The target was a bacterial transposase of the IS3/IS911 family.

Target sequence: MSKKRTKYTSTFKTKLVLELLQNKSTLVQIASKHNILSQNLQNWKKTFLANAEIAMEPPRQLKNTKKSLLNHKSKMNA

Starting minibinder sequence: SAPMLALLFYLMGKVYNSIRARKAAAKVAGKEERRKAQKDMREAKSLLSILLALAKEEPVPMSEEQKRFVKKVEKLLGEPN

Here is the predicted structure of the unmutated complex.
Amino acid sequence: MSKKRTKYTSTFKTKLVLELLQNKSTLVQIASKHNILSQNLQNWKKTFLANAEIAMEPPRQLKNTKKSLLNHKSKMNA
Amino acid sequence: SAPMLALLFYLMGKVYNSIRARKAAAKVAGKEERRKAQKDMREAKSLLSILLALAKEEPVPMSEEQKRFVKKVEKLLGEPN
Repeated sequence: MSKKRTKYTSTFKTKLVLELLQNKSTLVQIASKHNILSQNLQNWKKTFLANAEIAMEPPRQLKNTKKSLLNHKSKMNA
Repeated sequence: SAPMLALLFYLMGKVYNSIRARKAAAKVAGKEERRKAQKDMREAKSLLSILLALAKEEPVPMSEEQKRFVKKVEKLLGEPN
């Protein structure tokens, strides 16, 4: 069976997402260049941005003190 | 490229500060919260390590300020959670 089962490292996926975010190439161009489904690259972008948001979020204790003041800002995703 | 290197250092800064804050918060957290914080810190350190590797691969030379920050990042990555 000829199947697509390439295992991509986290470094590789992150590099491609960052290249996409820099607008040097379109999503389709990057995906085609690397023989990757466009949906996979789009999912990697979504996952990267969600993980980056979580990694940059203040700890819970700080959020309790500033919750009301940050309400409109936090709902803008940052 | 120079824009990519700038983006990498921006992201590394955000992740670095988040790891430091999570470590401080974990010291005062309950047992279950501390376990989650340690898992989150391991994942954040993994992301930080990836960003550092990508920054070192960029053909653009780092500034002196960027080199000093890399030393801070490398020190943090060697610390226990």

All structures and binding changes described here were computed predictions, not measurements.

## Round 1: R22A

R22A rendered the binder less sticky toward the target in the prediction. Arg22, on binder helix 1, had hydrogen-bonded to the backbone of target Ile54. Alanine's side chain cannot do this, and the variant had no reliable placement, suggesting that arginine helped anchor the helix. The starting design remained the parent.

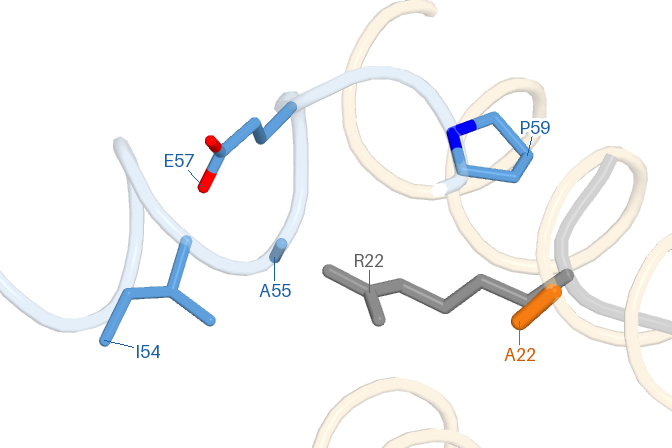
R22A overlaid on the parent's pose near target Ile54, Ala55, Glu57 and Pro59, with the old side chain gray, the new one orange and target residues blue. Dashes in these pictures mark polar contacts in a single prediction; the text counts only contacts that most of the models share.

## Round 2: V15Y, S18A, A21V

The predicted outcome of V15Y, S18A and A21V was a loss of binding. Binder Val15 had grazed target Ala55 and Met56, Ser18 had hydrogen-bonded to the Ala55 backbone, and Ala21 had touched target Pro59. Losing the serine hydroxyl or adding bulk may have hurt, but the variant's pose was too uncertain to tell.

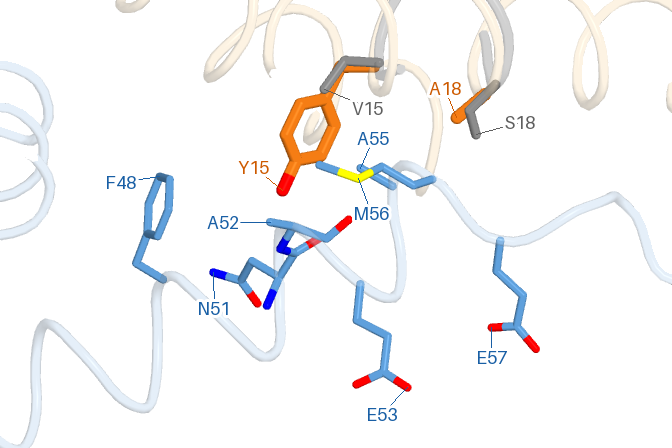
S18A and V15Y overlaid on the parent's pose near target Ala55, Met56 and Glu57.

## Round 3: V15I

The V15I variant was a far stronger predicted binder than the parent. Where valine had only brushed target Ala55 and Met56, isoleucine packed against both, its extra carbon probably filling a small hydrophobic gap. Binder Leu7 also gained contact with target Leu18 and Gln22. This variant became the parent.

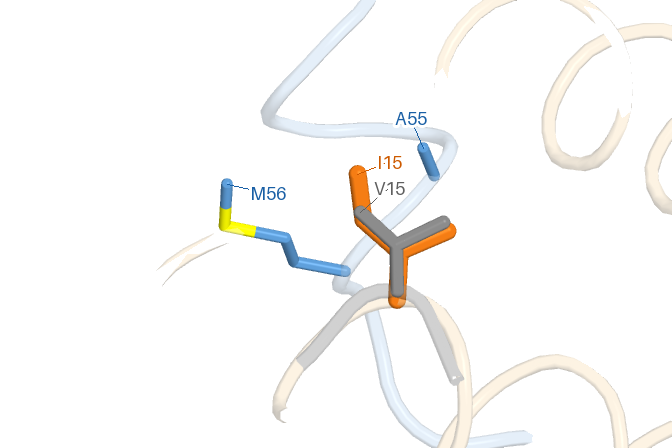
V15I beside target Ala55 and Met56.

## Round 4: G30I

For G30I, the prediction was a large loss of affinity. Binder Gly30 sat in a loop without lasting target contact, so contacts did not explain the result. The turn between the helices may need glycine's backbone freedom.

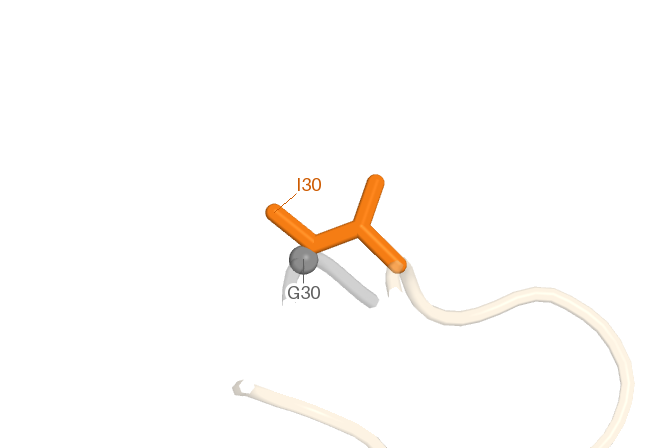
G30I, with no target residue close enough to draw.

## Round 5: K14A, I50L, L54F

Following K14A, I50L and L54F, the design was expected to bind much less tightly. Binder Lys14 had rested on target Met56. On helix 2, Ile50 had covered target Ser10, Thr11 and Thr14, while Leu54 met target Thr11, Thr14 and Lys15. With both helices altered and no dependable pose, no single mutation could be blamed.

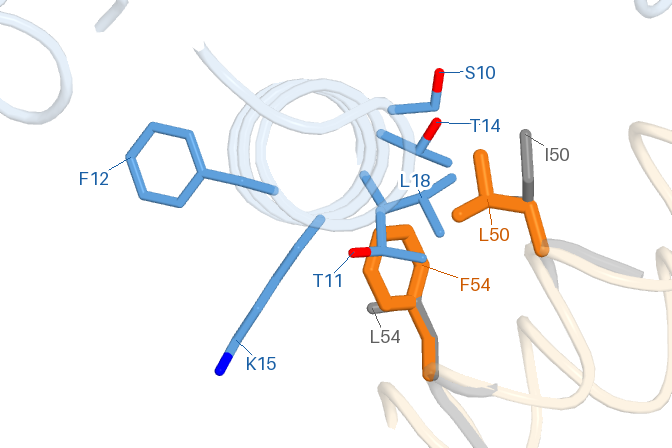
L54F and I50L overlaid on the parent's pose near target Ser10, Thr11, Thr14 and Lys15.

## Round 6: A21M, I50N, L54Y

A21M, I50N and L54Y made the modelled binder far less sticky. They replaced side chains that had touched target Pro59 and the patch around target Thr11, leaving the binding mode unresolved. Polar asparagine may have matched the threonine methyl groups poorly, though it was not tested alone.

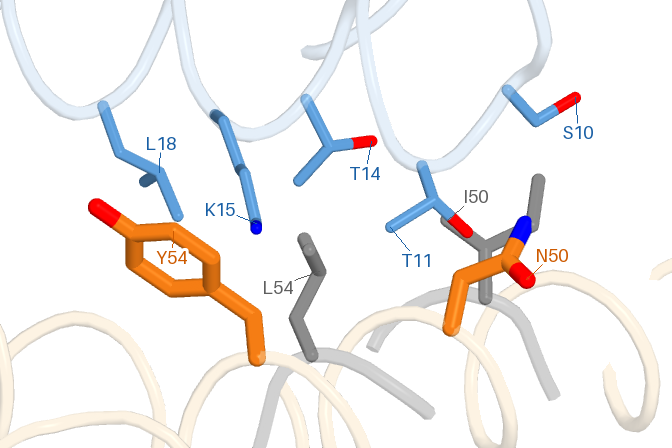
L54Y and I50N near target Ser10, Thr11, Thr14 and Lys15.

## Round 7: L11F

The computed outcome of L11F was a loss of binding. Binder Leu11 had packed against target Met56, and phenylalanine also reached target Leu18, Leu21 and Phe48. However, binder Pro3 lost its backbone hydrogen bond to target Gln22, and binder Leu7 lost its packing there. The rigid ring may have gained local contact at the expense of the helix's overall fit.

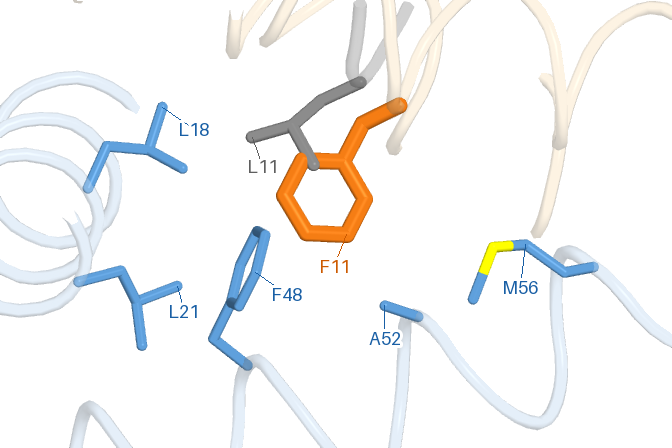
L11F among target Leu18, Leu21, Phe48 and Met56.

## Round 8: L11V, E33L, A53R

The L11V, E33L and A53R variant was a much weaker predicted binder than the parent, with no trustworthy pose. Valine may have fallen short of target Met56, or arginine may have crowded target Thr11, which binder Ala53 had skimmed. Binder Glu33 had made no steady contact.

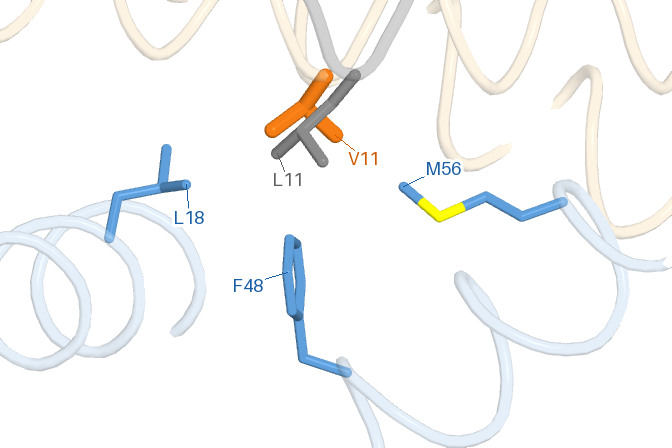
L11V near target Leu18, Phe48 and Met56.

## Round 9: L11K, A29S, L54T

For L11K, A29S and L54T, predicted affinity fell sharply. The binder docked differently: its Lys11 lay against target Phe48 and hydrogen-bonded to that residue's backbone, while its Thr54 met target Leu18 and Gln22. Loop residue Ser29 stayed clear. A charge where leucine had met hydrophobic target Met56 may have disfavored the original arrangement.

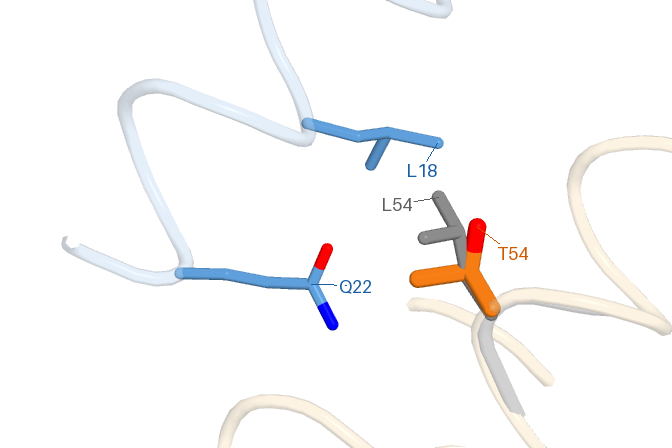
L54T near target Leu18 and Gln22, with the parent overlaid on the new pose.

## Round 10: L11M, A37I, E43I

Following L11M, A37I and E43I, the design was expected to bind more tightly. Binder Met11 kept the contact with target Met56 and added Phe48. Binder Ile43 packed against target Asn51 and Ile54, where glutamate had made no steady contact, while position 37 remained unengaged.

Flexible methionine and the new hydrophobic surface at position 43 plausibly outweighed two losses: binder Pro3's hydrogen bond to target Gln22 and binder Leu8's contact with target Leu18. The mutations were not separated, and all three entered the new parent.

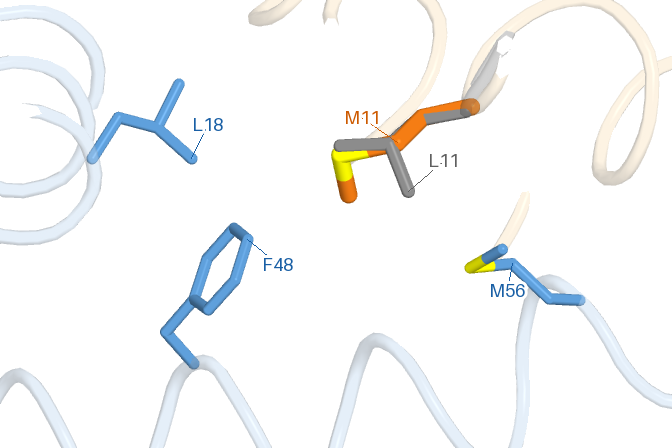
L11M near target Leu18, Phe48 and Met56, with the previous parent overlaid on the new pose.

## Round 11: Y10L, A53T, L54S

Y10L, A53T and L54S left the modelled binder about as sticky as before. Binder position 10 lost a marginal contact with target Met56. Ser54 lacked leucine's packing on target Thr14, but its backbone hydrogen-bonded to target Lys15. Binder Thr53 and Glu57 engaged target Thr11, perhaps compensating. The parent was kept.

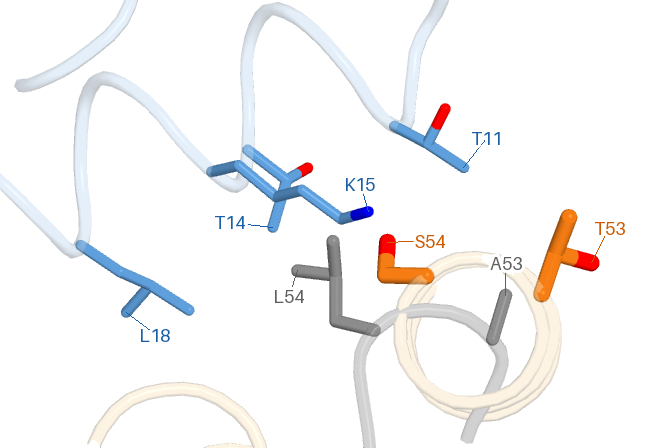
L54S and A53T near target Thr11, Thr14 and Lys15.

## Round 12: M4E, Y10I, K14M

The predicted outcome of M4E, Y10I and K14M was no real change in binding. The pose shifted, and binder position 4 traded packing on target Leu18 for a salt bridge with target Lys24. Binder Ile10 made no lasting contact. Met14 touched target Met56 as lysine had, suggesting that this contact needed no charge.

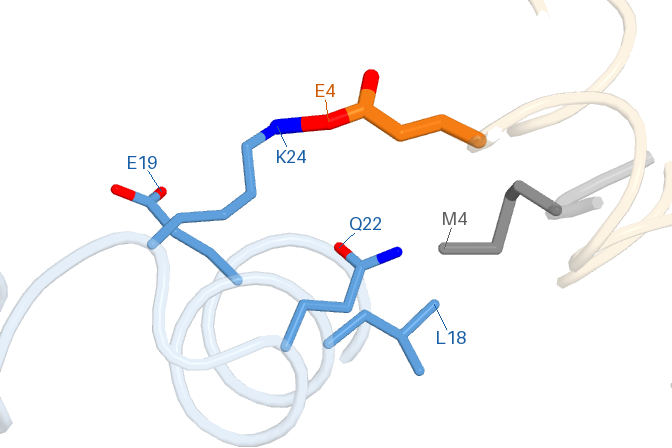
M4E near target Leu18, Glu19, Gln22 and Lys24.

## Round 13: L7H

The L7H variant was comparable to the parent in predicted binding. Binder Leu7 had only grazed target Leu18, whereas histidine leaned on target Met76, apparently an even exchange.

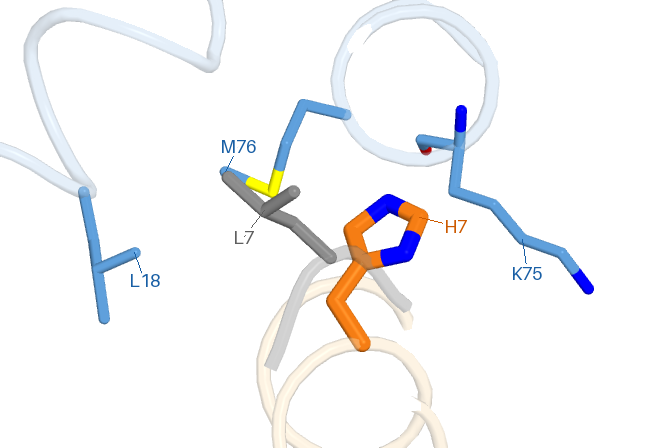
L7H near target Leu18, Lys75 and Met76.

## Round 14: L7F

For L7F, the prediction was essentially unchanged affinity. The ring packed more fully against target Leu18 than leucine had. With histidine also neutral, binder position 7 seemed to matter little, and leucine stayed.

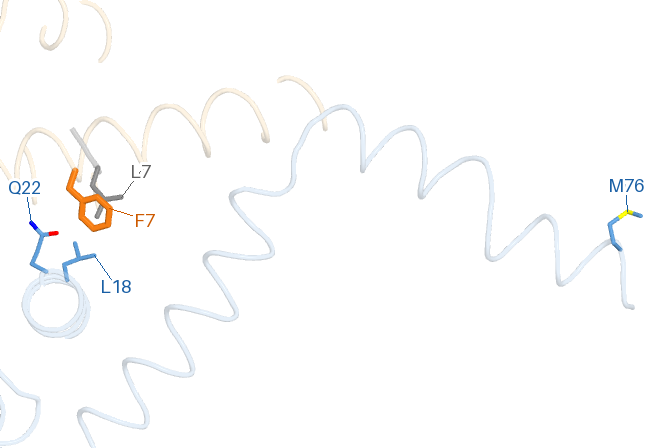
L7F near target Leu18, Gln22 and Met76.

## Round 15: S18F, A21M, I50Q

Following S18F, A21M and I50Q, the design was expected to bind far less tightly. Binder Phe18 touched target Ala55 but lacked serine's hydrogen bonds to the backbone of target Ala55 and Glu57. Binder Arg22 also lost its bonds to target Ile54 and Glu57 and its packing on Pro59.

Binder Gln50 hydrogen-bonded to target Thr14 but gave up packing on both threonines, and Met21 made no steady contact. A new salt bridge from binder Glu57 to target Lys15 apparently could not offset these losses.

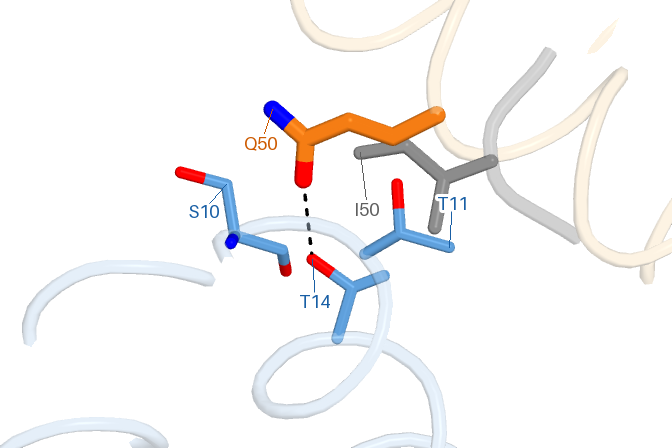
I50Q beside target Ser10, Thr11 and Thr14.

## Round 16: L54V

L54V rendered the binder neither noticeably more nor less sticky in the prediction. Valine preserved the packing against target Thr11, Thr14 and Lys15, so a shorter aliphatic side chain seemed sufficient. Binder Leu8 regained target Leu18 and binder Glu57 paired with target Lys15, without net benefit.

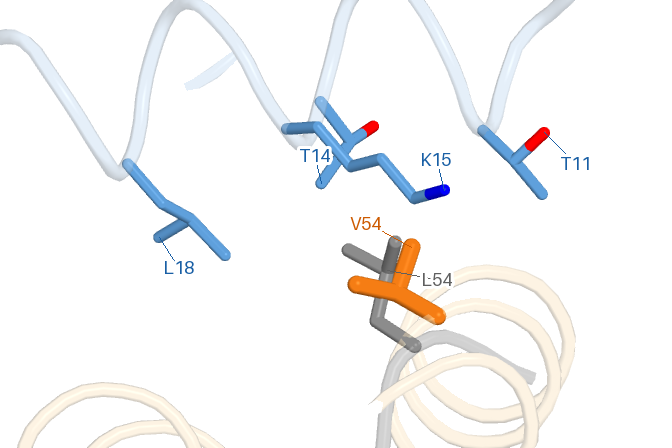
L54V beside target Thr11, Thr14 and Lys15.

## Round 17: Y10K, L47A, I50A

The computed outcome of Y10K, L47A and I50A was a large loss of binding, and no convincing complex emerged. Binder Leu47 had packed against target Phe48 and Ala52, and Ile50 against target Ser10, Thr11 and Thr14. Trimming both probably removed important packing, although the new charge at position 10, near target Met56, could have contributed.

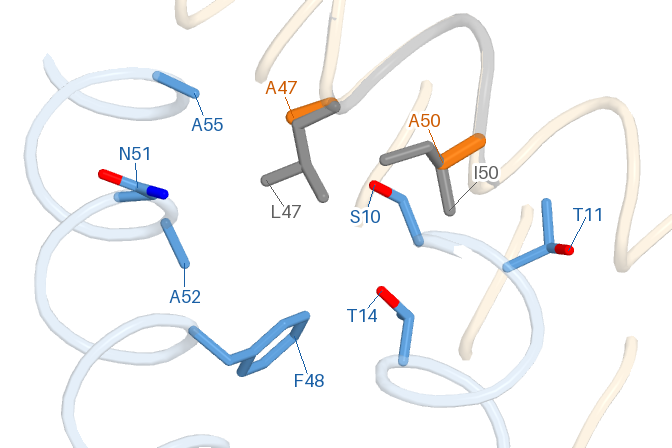
I50A and L47A overlaid on the parent's pose near target Thr11, Thr14, Phe48 and Ala52.

## What the predictions favor

The best design was the round 10 variant, carrying V15I, L11M, A37I and E43I. Its predicted binding was far stronger than the starting design's.

Final sequence: SAPMLALLFYMMGKIYNSIRARKAAAKVAGKEERRKIQKDMRIAKSLLSILLALAKEEPVPMSEEQKRFVKKVEKLLGEPN

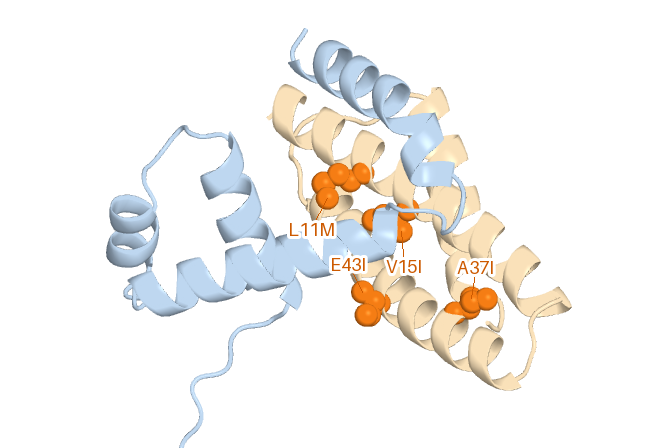
The final complex, with the target pale blue, the binder pale orange and side chains that differ from the start as orange spheres.

On binder helix 1, the predictions favor medium-sized hydrophobic side chains around target Met56: isoleucine at position 15, the only gain traced to a single mutation, and methionine or leucine at 11. Beside them, Ser18 and Arg22 supply hydrogen bonds to the target backbone between Ile54 and Glu57.

On helix 2, they favor aliphatic packing, with Ile43 against target Asn51 and Ile54, Leu47 against target Phe48 and Ala52, and Ile50 against target Thr11 and Thr14. Every variant replacing Ile50 fared far worse, though evidence for all three positions came from combined mutations. Binder positions 4, 7 and 10 were more permissive, position 14 accepted methionine, and position 54 accepted valine or, alongside other changes, serine.

The predictions argue against removing Arg22's side chain, placing isoleucine at loop Gly30, or putting phenylalanine at position 11. More tentatively, they disfavor replacing Ser18, valine or lysine at 11, and aromatic rings at 15 or 54. Overall, they favor hydrophobic packing that fills gaps while preserving the hydrogen bonds of binder Ser18 and Arg22.